# A Strand-Built Minibinder on the Met74 Helix and Asn92 Loop of PyrR

## The starting interface

The target is PyrR from Lentisphaerota, a member of a protein family known for regulating pyrimidine synthesis genes. The binder is a minibinder of 63 residues. Its structures, and every change in binding described here, are computed by a model that scores predicted interfaces; none is measured.

Target sequence: MKFEEPGRIFEAEQIESSLQKISDEIISEFKGRGNELILLGIQRRGVPLARRISSYIREKTGADVTVGTLDITMYRDDIGLRRVLPVIHETNIPDINGKTVILCDDVLQAGRTIRAALDAITDFGRPSIIRLAVLFDRGSHEFPIAADYTGMEVSIPDGFKISVHWKEIDGADFVRIQEKKIWR

Starting binder sequence: RTRRAEIESLRPPKLRRLPLSDDEVVALVIYRAADGNGRQVAVQGRLADIRRGRFEADVPADR

Computed backbone of the complex, before any changes:
């Protein structure tokens, strides 16, 4: 879908349908093997996605897929430019050795967040498979990184960012686009 | 909500240099919580101290 002006572009219904699409693809691929899966939500806005995917899978199949959380801040390739210690959110990761890890994030663009997440995982164990689920892929990839499960592909101008709002964090589910702020 | 505690790092602290001060660095410490899960915390201090394992960290009080 293509959007060219700032404002709300999706409501809770589009988030829910995208979530269901991702979850159904995961269920189809790993039918009967839910105990081999770990969902890792990338802090902050990938965490509600991971938790909702887990809930949907339980609701539809009865399987309990473990959810962990991962902060990638200290693994970013621009961390050395910061003048103060950044805010770091909780990392809480079960045993991932030999598991299929599904990284969850809200929006895929350049791929820098995912590159950092792949680096971070190596400090916690050695999964057999790493998959990527994103609610939205907005293109403009700068790394050879693509999602295995994509809720929706969205086209927006380069000067804009897409922001996913979650009831768990923001009090309501919606998606908006807005002009990017220039550094400083 | 956060308690200061001595923690045992699962691996050598991962050093990150930030322009915070002349003598200090930030290290990322990977540790295992009581529930068996992996956690991370950032600690700031002198490089020599961190390399010797001399650090404490704020950890969640009610994990």
């Amino acid at each position: 879908m293509k959007f060219e002006e700032p404002g709300r572009i999706f409501e809770a219904e589009q988030i829910e349908s995208s979530l269901q699409k991702i979850s159904d693809e995961i269920i189809s691929e790993f039918k009967g093997r839910g105990n081999e899966l770990i969902l890792l939500g990338i802090q902050r806005r990938g965490v509600p996605l991971a938790r909702r995917i887990s809930s949907y899978i339980r609701e539809k199949t009865g399987a309990d897929v473990t959810v962990g959380t991962l902060d990638i801040t200290m693994y970013r390739d621009d961390i050395g430019l910061r003048r103060v210690l950044p805010v770091i959110h909780e990392t809480n990761i079960p045993d991932i050795n030999g598991k299929t890890v599904i990284l969850c994030d809200d929006v895929l663009q350049a791929g820098r967040t995912i590159r950092a997440a792949l680096d971070a995982i190596t400090d916690f164990g050695r999964p057999s498979i790493i998959r990527l689920a994103v609610l939205f892929d907005r293109g403009s990839h700068e790394f050879p990184i693509a999602a295995d499960y994509t809720g929706m592909e969205v086209s927006i101008p380069d000067g804009f960012k897409i922001s996913v709002h979650w009831k768990e964090i923001d009090g309501a589910d919606f998606v908006r686009i807005q002009e990017k702020k220039i550094w400083r | 909500r956060t308690r200061r505690a001595e923690i045992e790092s699962l691996r050598p602290p991962k050093l990150r240099r930030l322009p915070l001060s002349d003598d200090e660095v930030v290290a990322l410490v990977i540790y295992r919580a009581a529930d068996g899960n992996g956690r991370q915390v950032a600690v700031q201090g002198r490089l020599a101290d961190i390399r010797r394992g001399r650090f404490e960290a704020d950890v969640p009080a009610d994990r």

In the starting model, the binder lays strands 2, 3 and 4 across two kinds of target surface. One is helical and includes Met74, Tyr75, Ile79, Asp123 and Phe124. The other is loop, running through Leu85, Pro86 and Ile88 to Thr91, Asn92, Ile93 and Pro94.

The binder's Leu28 and Ile30 cover the helical surface, and its Val26 rests on the target's Leu85. Lys14 forms a salt bridge with Asp123. On strand 4, Asn37 and Arg39 hydrogen-bond to Asn92, Gly38 pairs backbone to backbone with Ile93, and Arg39 also forms a salt bridge with Glu90. This design is the first parent.

## Strands 3 and 4 at the target's loop

The first step puts tryptophan in place of Val26 and aspartate in place of Asn37. For this pair, predicted binding to the target is far lower, and the parent stays. In the parent, Val26 packs against Leu85, while Asn37 hydrogen-bonds to Asn92 and touches Ile93. The model finds no placement of the double mutant that it trusts, so the contacts cannot say which replacement is responsible.

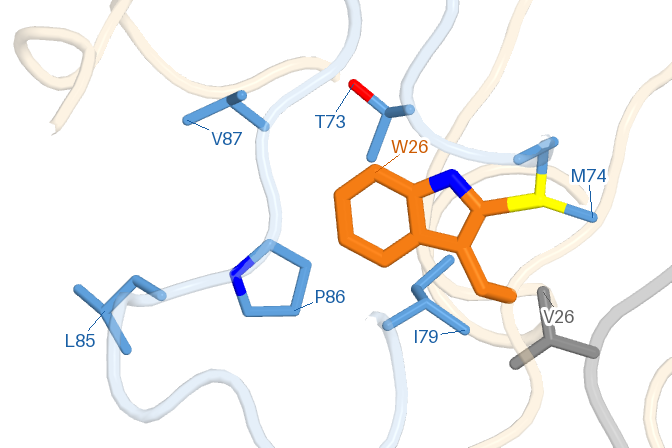
Tryptophan (orange) in place of the binder's Val26 (gray), with target residues including Met74, Leu85 and Pro86 in blue. Dashes in these pictures mark polar contacts in a single prediction; only those that persist from model to model count as bonds in the text.

The next step pairs arginine in place of Glu6 with aspartate in place of Asn37. The double mutant should bind the target much less avidly than the parent, which is kept. Glu6, on strand 1, has no steady contact with the target, whereas Asn37 sits on Asn92 and Ile93. Again the modelled pose is unreliable, and the cause stays open.

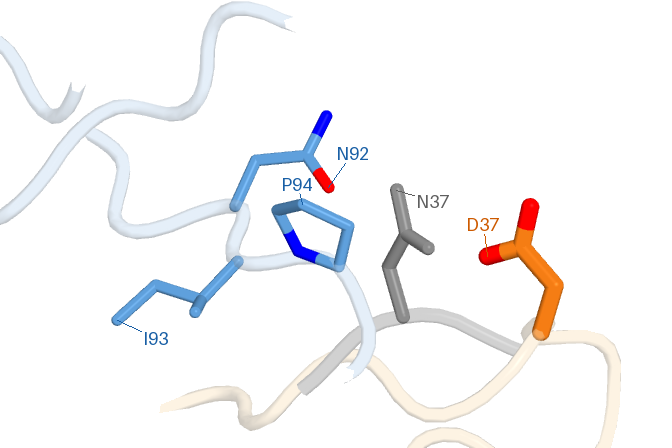
Aspartate in place of the binder's Asn37, laid onto the earlier design's pose, near target residues Asn92, Ile93 and Pro94.

## Strands 2 and 3 over the helices

Here arginine replaces Pro19 and alanine replaces Leu28. After these replacements, the predicted affinity for the target is far lower, and the parent is unchanged. Pro19 lies against the target's Arg82 and Arg83, and Leu28 covers Met74 and Tyr75. A likely contributor is charge, since the new arginine would sit near two target arginines. Without a dependable pose, that remains an inference.

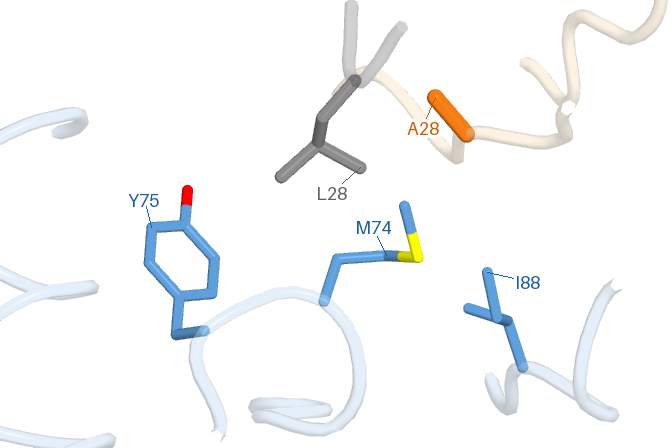
Alanine in place of the binder's Leu28, laid onto the earlier design's pose, near target residues Met74, Tyr75 and Ile88.

The following step combines arginine in place of Lys14 with isoleucine in place of Gly38. With the parent as the point of comparison, the predicted binding outcome is a large loss, and neither replacement is kept. Lys14 packs on Tyr75 and bridges to Asp123; Gly38 pairs through its backbone with Ile93. Arginine keeps the positive charge that Asp123 favors, so charge offers no explanation, and the model gives no trustworthy contacts for the mutant.

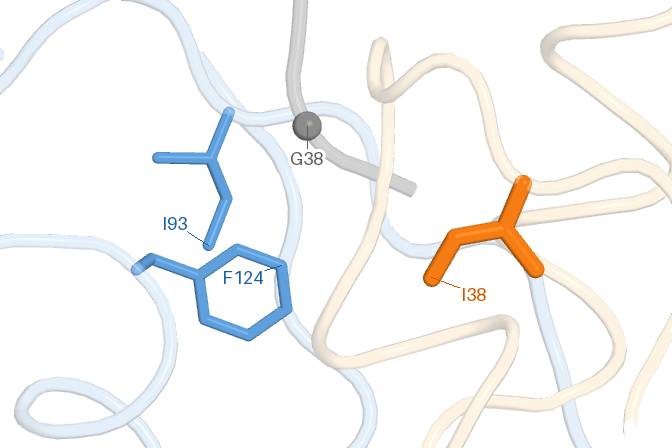
Isoleucine in place of the binder's Gly38, laid onto the earlier design's pose, near target residues Ile93 and Phe124.

Next come asparagine in place of Leu20 and phenylalanine in place of Ile30. Introducing them into the binder lowers its predicted affinity for the target, and the parent stands. Phe30 keeps the contacts with Asp123 and Phe124 and adds Tyr75, while Gln40 gains Phe124. Against that, Leu20's packing on Val84 shrinks to a faint touch on Arg83, and Lys14 loses its salt bridge with Asp123. Polar asparagine is probably a poorer partner for Val84 than leucine, though the pair is not separated.

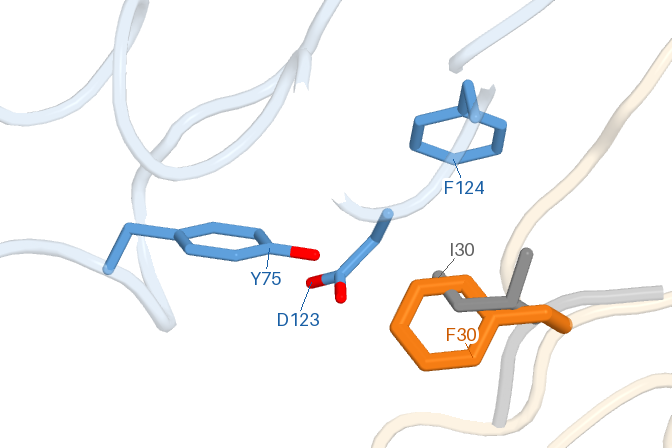
Phenylalanine in place of the binder's Ile30, near target residues Tyr75, Asp123 and Phe124.

## Arg39 and its surroundings

This step places methionine at Leu18 and lysine at Arg39. For the pair, predicted binding to the target is far lower, so the parent remains. Leu18 packs on Ile79, and Arg39 holds Glu90 and Asn92. Both replacements are conservative, one staying hydrophobic and the other positively charged. With no firm pose to inspect, the size of the loss is unexplained.

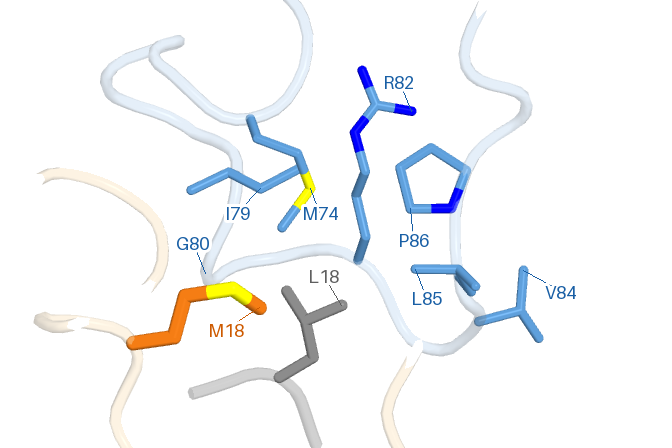
Methionine in place of the binder's Leu18, laid onto the earlier design's pose, near target residues including Met74, Ile79, Leu85 and Pro86.

Lysine in place of Arg16 now joins isoleucine in place of Arg39. The double mutant should bind the target far less avidly than the parent, which carries on. Arg16 hydrogen-bonds to the backbone of Met74 and packs on that residue. At position 39, isoleucine has no charge to offer Glu90, a plausible part of the loss, but the mutant's own contacts cannot be read with confidence.

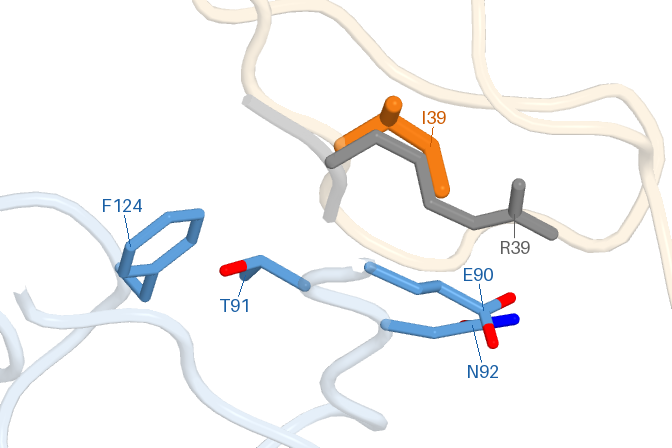
Isoleucine in place of the binder's Arg39, near target residues Glu90, Thr91, Asn92 and Phe124.

The next pair is glutamine in place of Leu28 and glutamate in place of Ala42. After these replacements, the predicted affinity for the target is lower, and the parent is retained. Gln28 still packs on Met74 but gives up Tyr75, and residue 42, marginal from the start, keeps only a light touch on Ile88. Arg16 gains Leu85, yet the hydrogen bonds from Arg11 to the Asp123 backbone and from Arg16 to the Met74 backbone both vanish. Glutamine's polarity probably suits this hydrophobic patch less well.

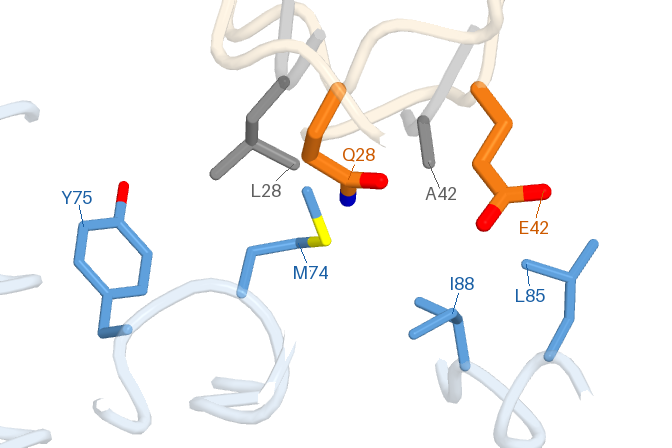
Glutamine in place of the binder's Leu28 and glutamate in place of its Ala42, near target residues Met74, Tyr75, Leu85 and Ile88.

Leucine then replaces Asn37 while threonine replaces Arg39. Compared with the parent, the predicted binding outcome is a large loss, and the parent is kept. Both original residues hydrogen-bond to Asn92, and Arg39 bridges to Glu90. Leucine's side chain cannot hydrogen-bond and threonine carries no charge, which may explain the drop, although the predicted pose is too uncertain to confirm it.

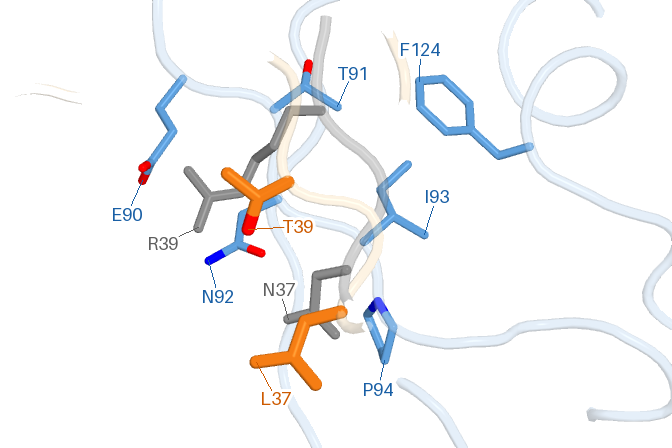
Threonine in place of the binder's Arg39 and leucine in place of its Asn37, laid onto the earlier design's pose, near target residues including Glu90, Asn92 and Ile93.

Tyrosine is introduced twice, in place of Pro19 and of Arg39. The two replacements lower the binder's predicted affinity for the target, and the parent does not change. Tyr19 only grazes Arg83. Tyr39 still packs on Asn92 but loses both the hydrogen bond there and the salt bridge with Glu90, as expected of a neutral side chain. Gln40 gains Phe124, and Arg11 loses its hydrogen bond to the Asp123 backbone.

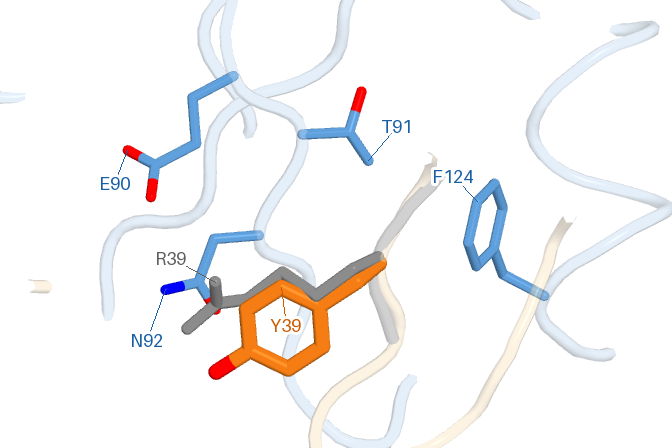
Tyrosine in place of the binder's Arg39, near target residues Glu90, Thr91, Asn92 and Phe124.

## Positions 14, 28 and 38 beside the helices

Alanine in place of Leu28 is now tried with threonine in place of Gly38. For this pair, predicted binding to the target is about steady, and the parent is still the starting design. Ala28 keeps Met74 and loses Tyr75. Thr38 preserves the backbone pairing with Ile93 and adds packing on Phe124. Arg16 gains Ile79 and Gln40 gains Ile88, while Ile30 loses Asp123. The new contacts may roughly offset the lost ones.

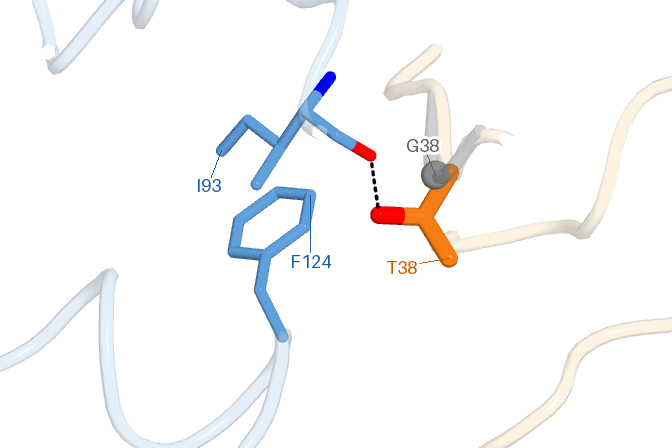
Threonine in place of the binder's Gly38, near target residues Ile93 and Phe124.

The next step sets arginine in place of Lys14 and leucine in place of Gly38. This double mutant should bind the target more avidly than the parent, and it becomes the new parent with both replacements carried forward. Arg14 stays on Tyr75 and bridges to Asp119 as well as Asp123. Leu38 keeps the backbone pairing with Ile93 and packs on Phe124, as Gln40 now does too. Added charge pairing and added hydrophobic contact both plausibly help; their shares are unknown.

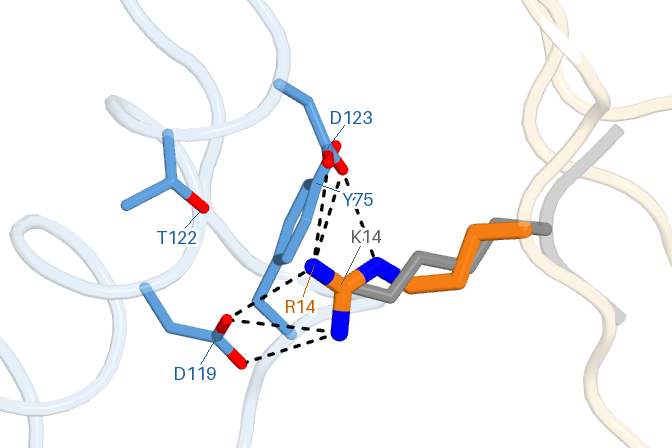
Arginine in place of the binder's Lys14, near target residues Tyr75, Asp119, Thr122 and Asp123.

## Strand 4 and Val26 in the new setting

On this parent, aspartate replaces Asn37 and serine replaces Arg39. After the change, the predicted affinity for the target is far lower, and the parent holds. Asn37 hydrogen-bonds to Asn92 and packs on Ile93 and Pro94, with Arg39 alongside on Glu90 and Asn92. Serine cannot replace the positive charge facing Glu90, a possible reason, but no reliable pose supports a closer reading.

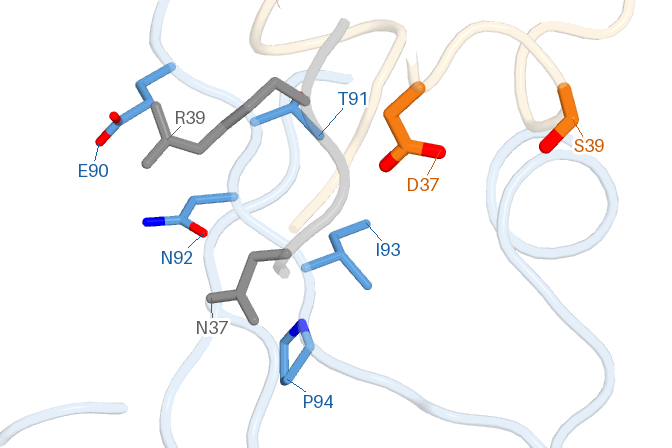
Aspartate in place of the binder's Asn37 and serine in place of its Arg39, laid onto the earlier design's pose, near target residues including Glu90, Asn92 and Ile93.

Isoleucine in place of Leu38 is next, together with glutamate in place of Gln40. Against the parent, the predicted outcome for binding is a large loss, and both are dropped. Leu38 packs on Phe124, and Gln40 hydrogen-bonds to Thr91 while packing on it and on Phe124. Isoleucine is as hydrophobic as leucine, whereas glutamate brings a new negative charge. Which matters is unresolved, because the mutant has no settled pose.

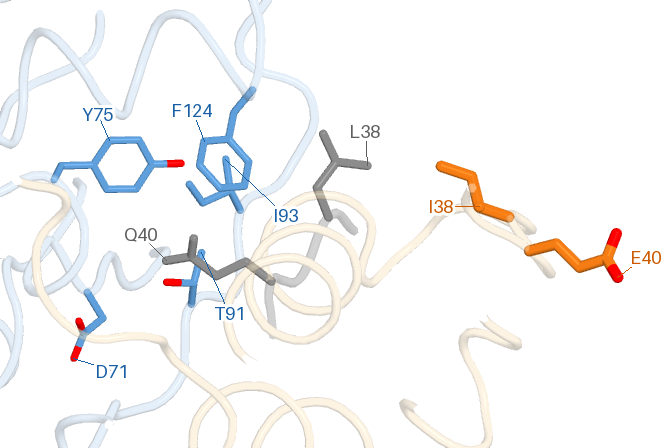
Isoleucine in place of the binder's Leu38 and glutamate in place of its Gln40, laid onto the earlier design's pose, near target residues including Asp71, Thr91, Ile93 and Phe124.

Finally, tryptophan in place of Val26 and aspartate in place of Asn37 return together, now alongside Arg14 and Leu38. Introducing them raises the binder's predicted affinity for the target, and both are carried forward. Trp26 keeps Met74 and Leu85 and reaches Pro86 and Ile88, in line with its larger hydrophobic surface. Asp37 keeps its hydrogen bond to Asn92 and its packing on Ile93 and Pro94, and also packs on Asn92. Nearby, Arg14 trades its Tyr75 packing and Asp119 salt bridge for packing on Asp123 and a hydrogen bond to that residue's backbone. Arg16 gains Tyr75, and Arg11 loses its hydrogen bond. The same pair fared badly on the starting design, so its effect depends on the setting, though the contacts do not show why.

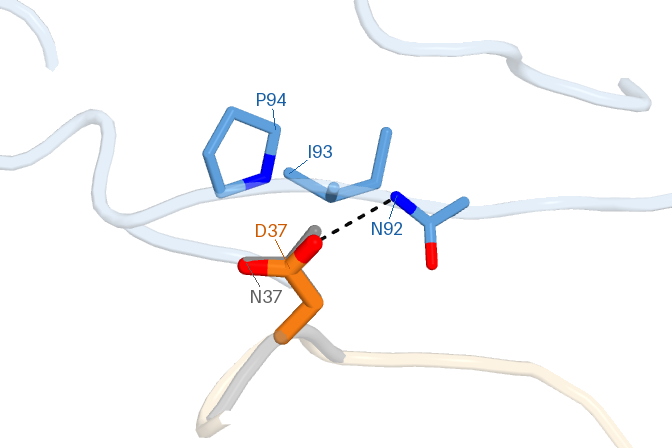
Aspartate in place of the binder's Asn37, near target residues Asn92, Ile93 and Pro94.

## The final complex

The best design overall is this last one, with Arg14, Trp26, Asp37 and Leu38. It is predicted to bind far more strongly than the starting design, through a confidently modelled interface.

Final binder sequence: RTRRAEIESLRPPRLRRLPLSDDEVWALVIYRAADGDLRQVAVQGRLADIRRGRFEADVPADR

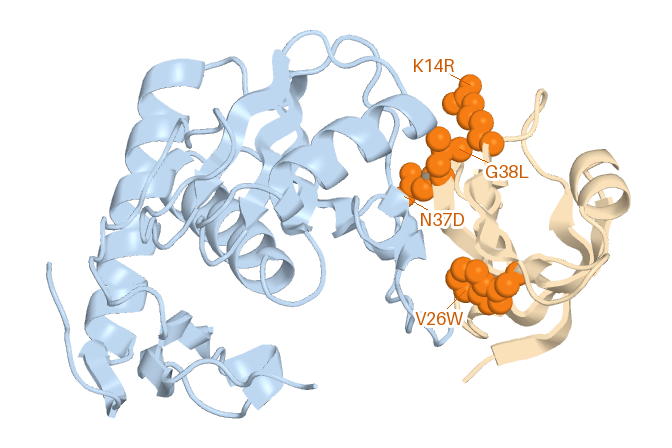
The whole final complex, with the target in pale blue, the binder in pale orange, and the side chains that differ from the starting design as orange spheres.

## What this target wants from a binder

The predictions favor a hydrophobic center flanked by polar and charged contacts. Over Met74, Leu85, Pro86 and Ile88, they favor a broad hydrophobic side chain at position 26, with tryptophan doing well once Arg14 and Leu38 are present. Position 28 also belongs to this patch. Leucine is the safe choice, alanine is tolerated in one pairing but not another, and glutamine appears in a weaker design.

Near Asp119 and Asp123, positive charge at positions 14 and 16 fits the acidic surface. Arginine at 14 appears in both a large loss and a gain, so its partner matters. Position 38 has to preserve the backbone pairing with Ile93. Leucine there also covers Phe124 and is part of a gain; threonine is roughly neutral in its pairing, and isoleucine accompanies two large losses.

At Asn92, position 37 needs a side chain that can hydrogen-bond. Aspartate works beside Trp26 in the final setting but accompanies losses elsewhere, so it is not a general substitute for asparagine. Arg39 is best left alone: lysine, isoleucine, threonine, tyrosine and serine all accompany losses, though always with a second replacement. Its hydrogen bond to Asn92 persists in the final model, while the salt bridge with Glu90 does not, so that bridge may not be essential.

Gln40 is also worth keeping for Thr91 and Phe124. The predictions advise against adding positive charge at position 19, near Arg82 and Arg83, and against placing a polar residue at position 20, beside Val84, though neither was tested alone. Above all, they favor judging replacements in combination, since a pair that fails in one setting can help in another.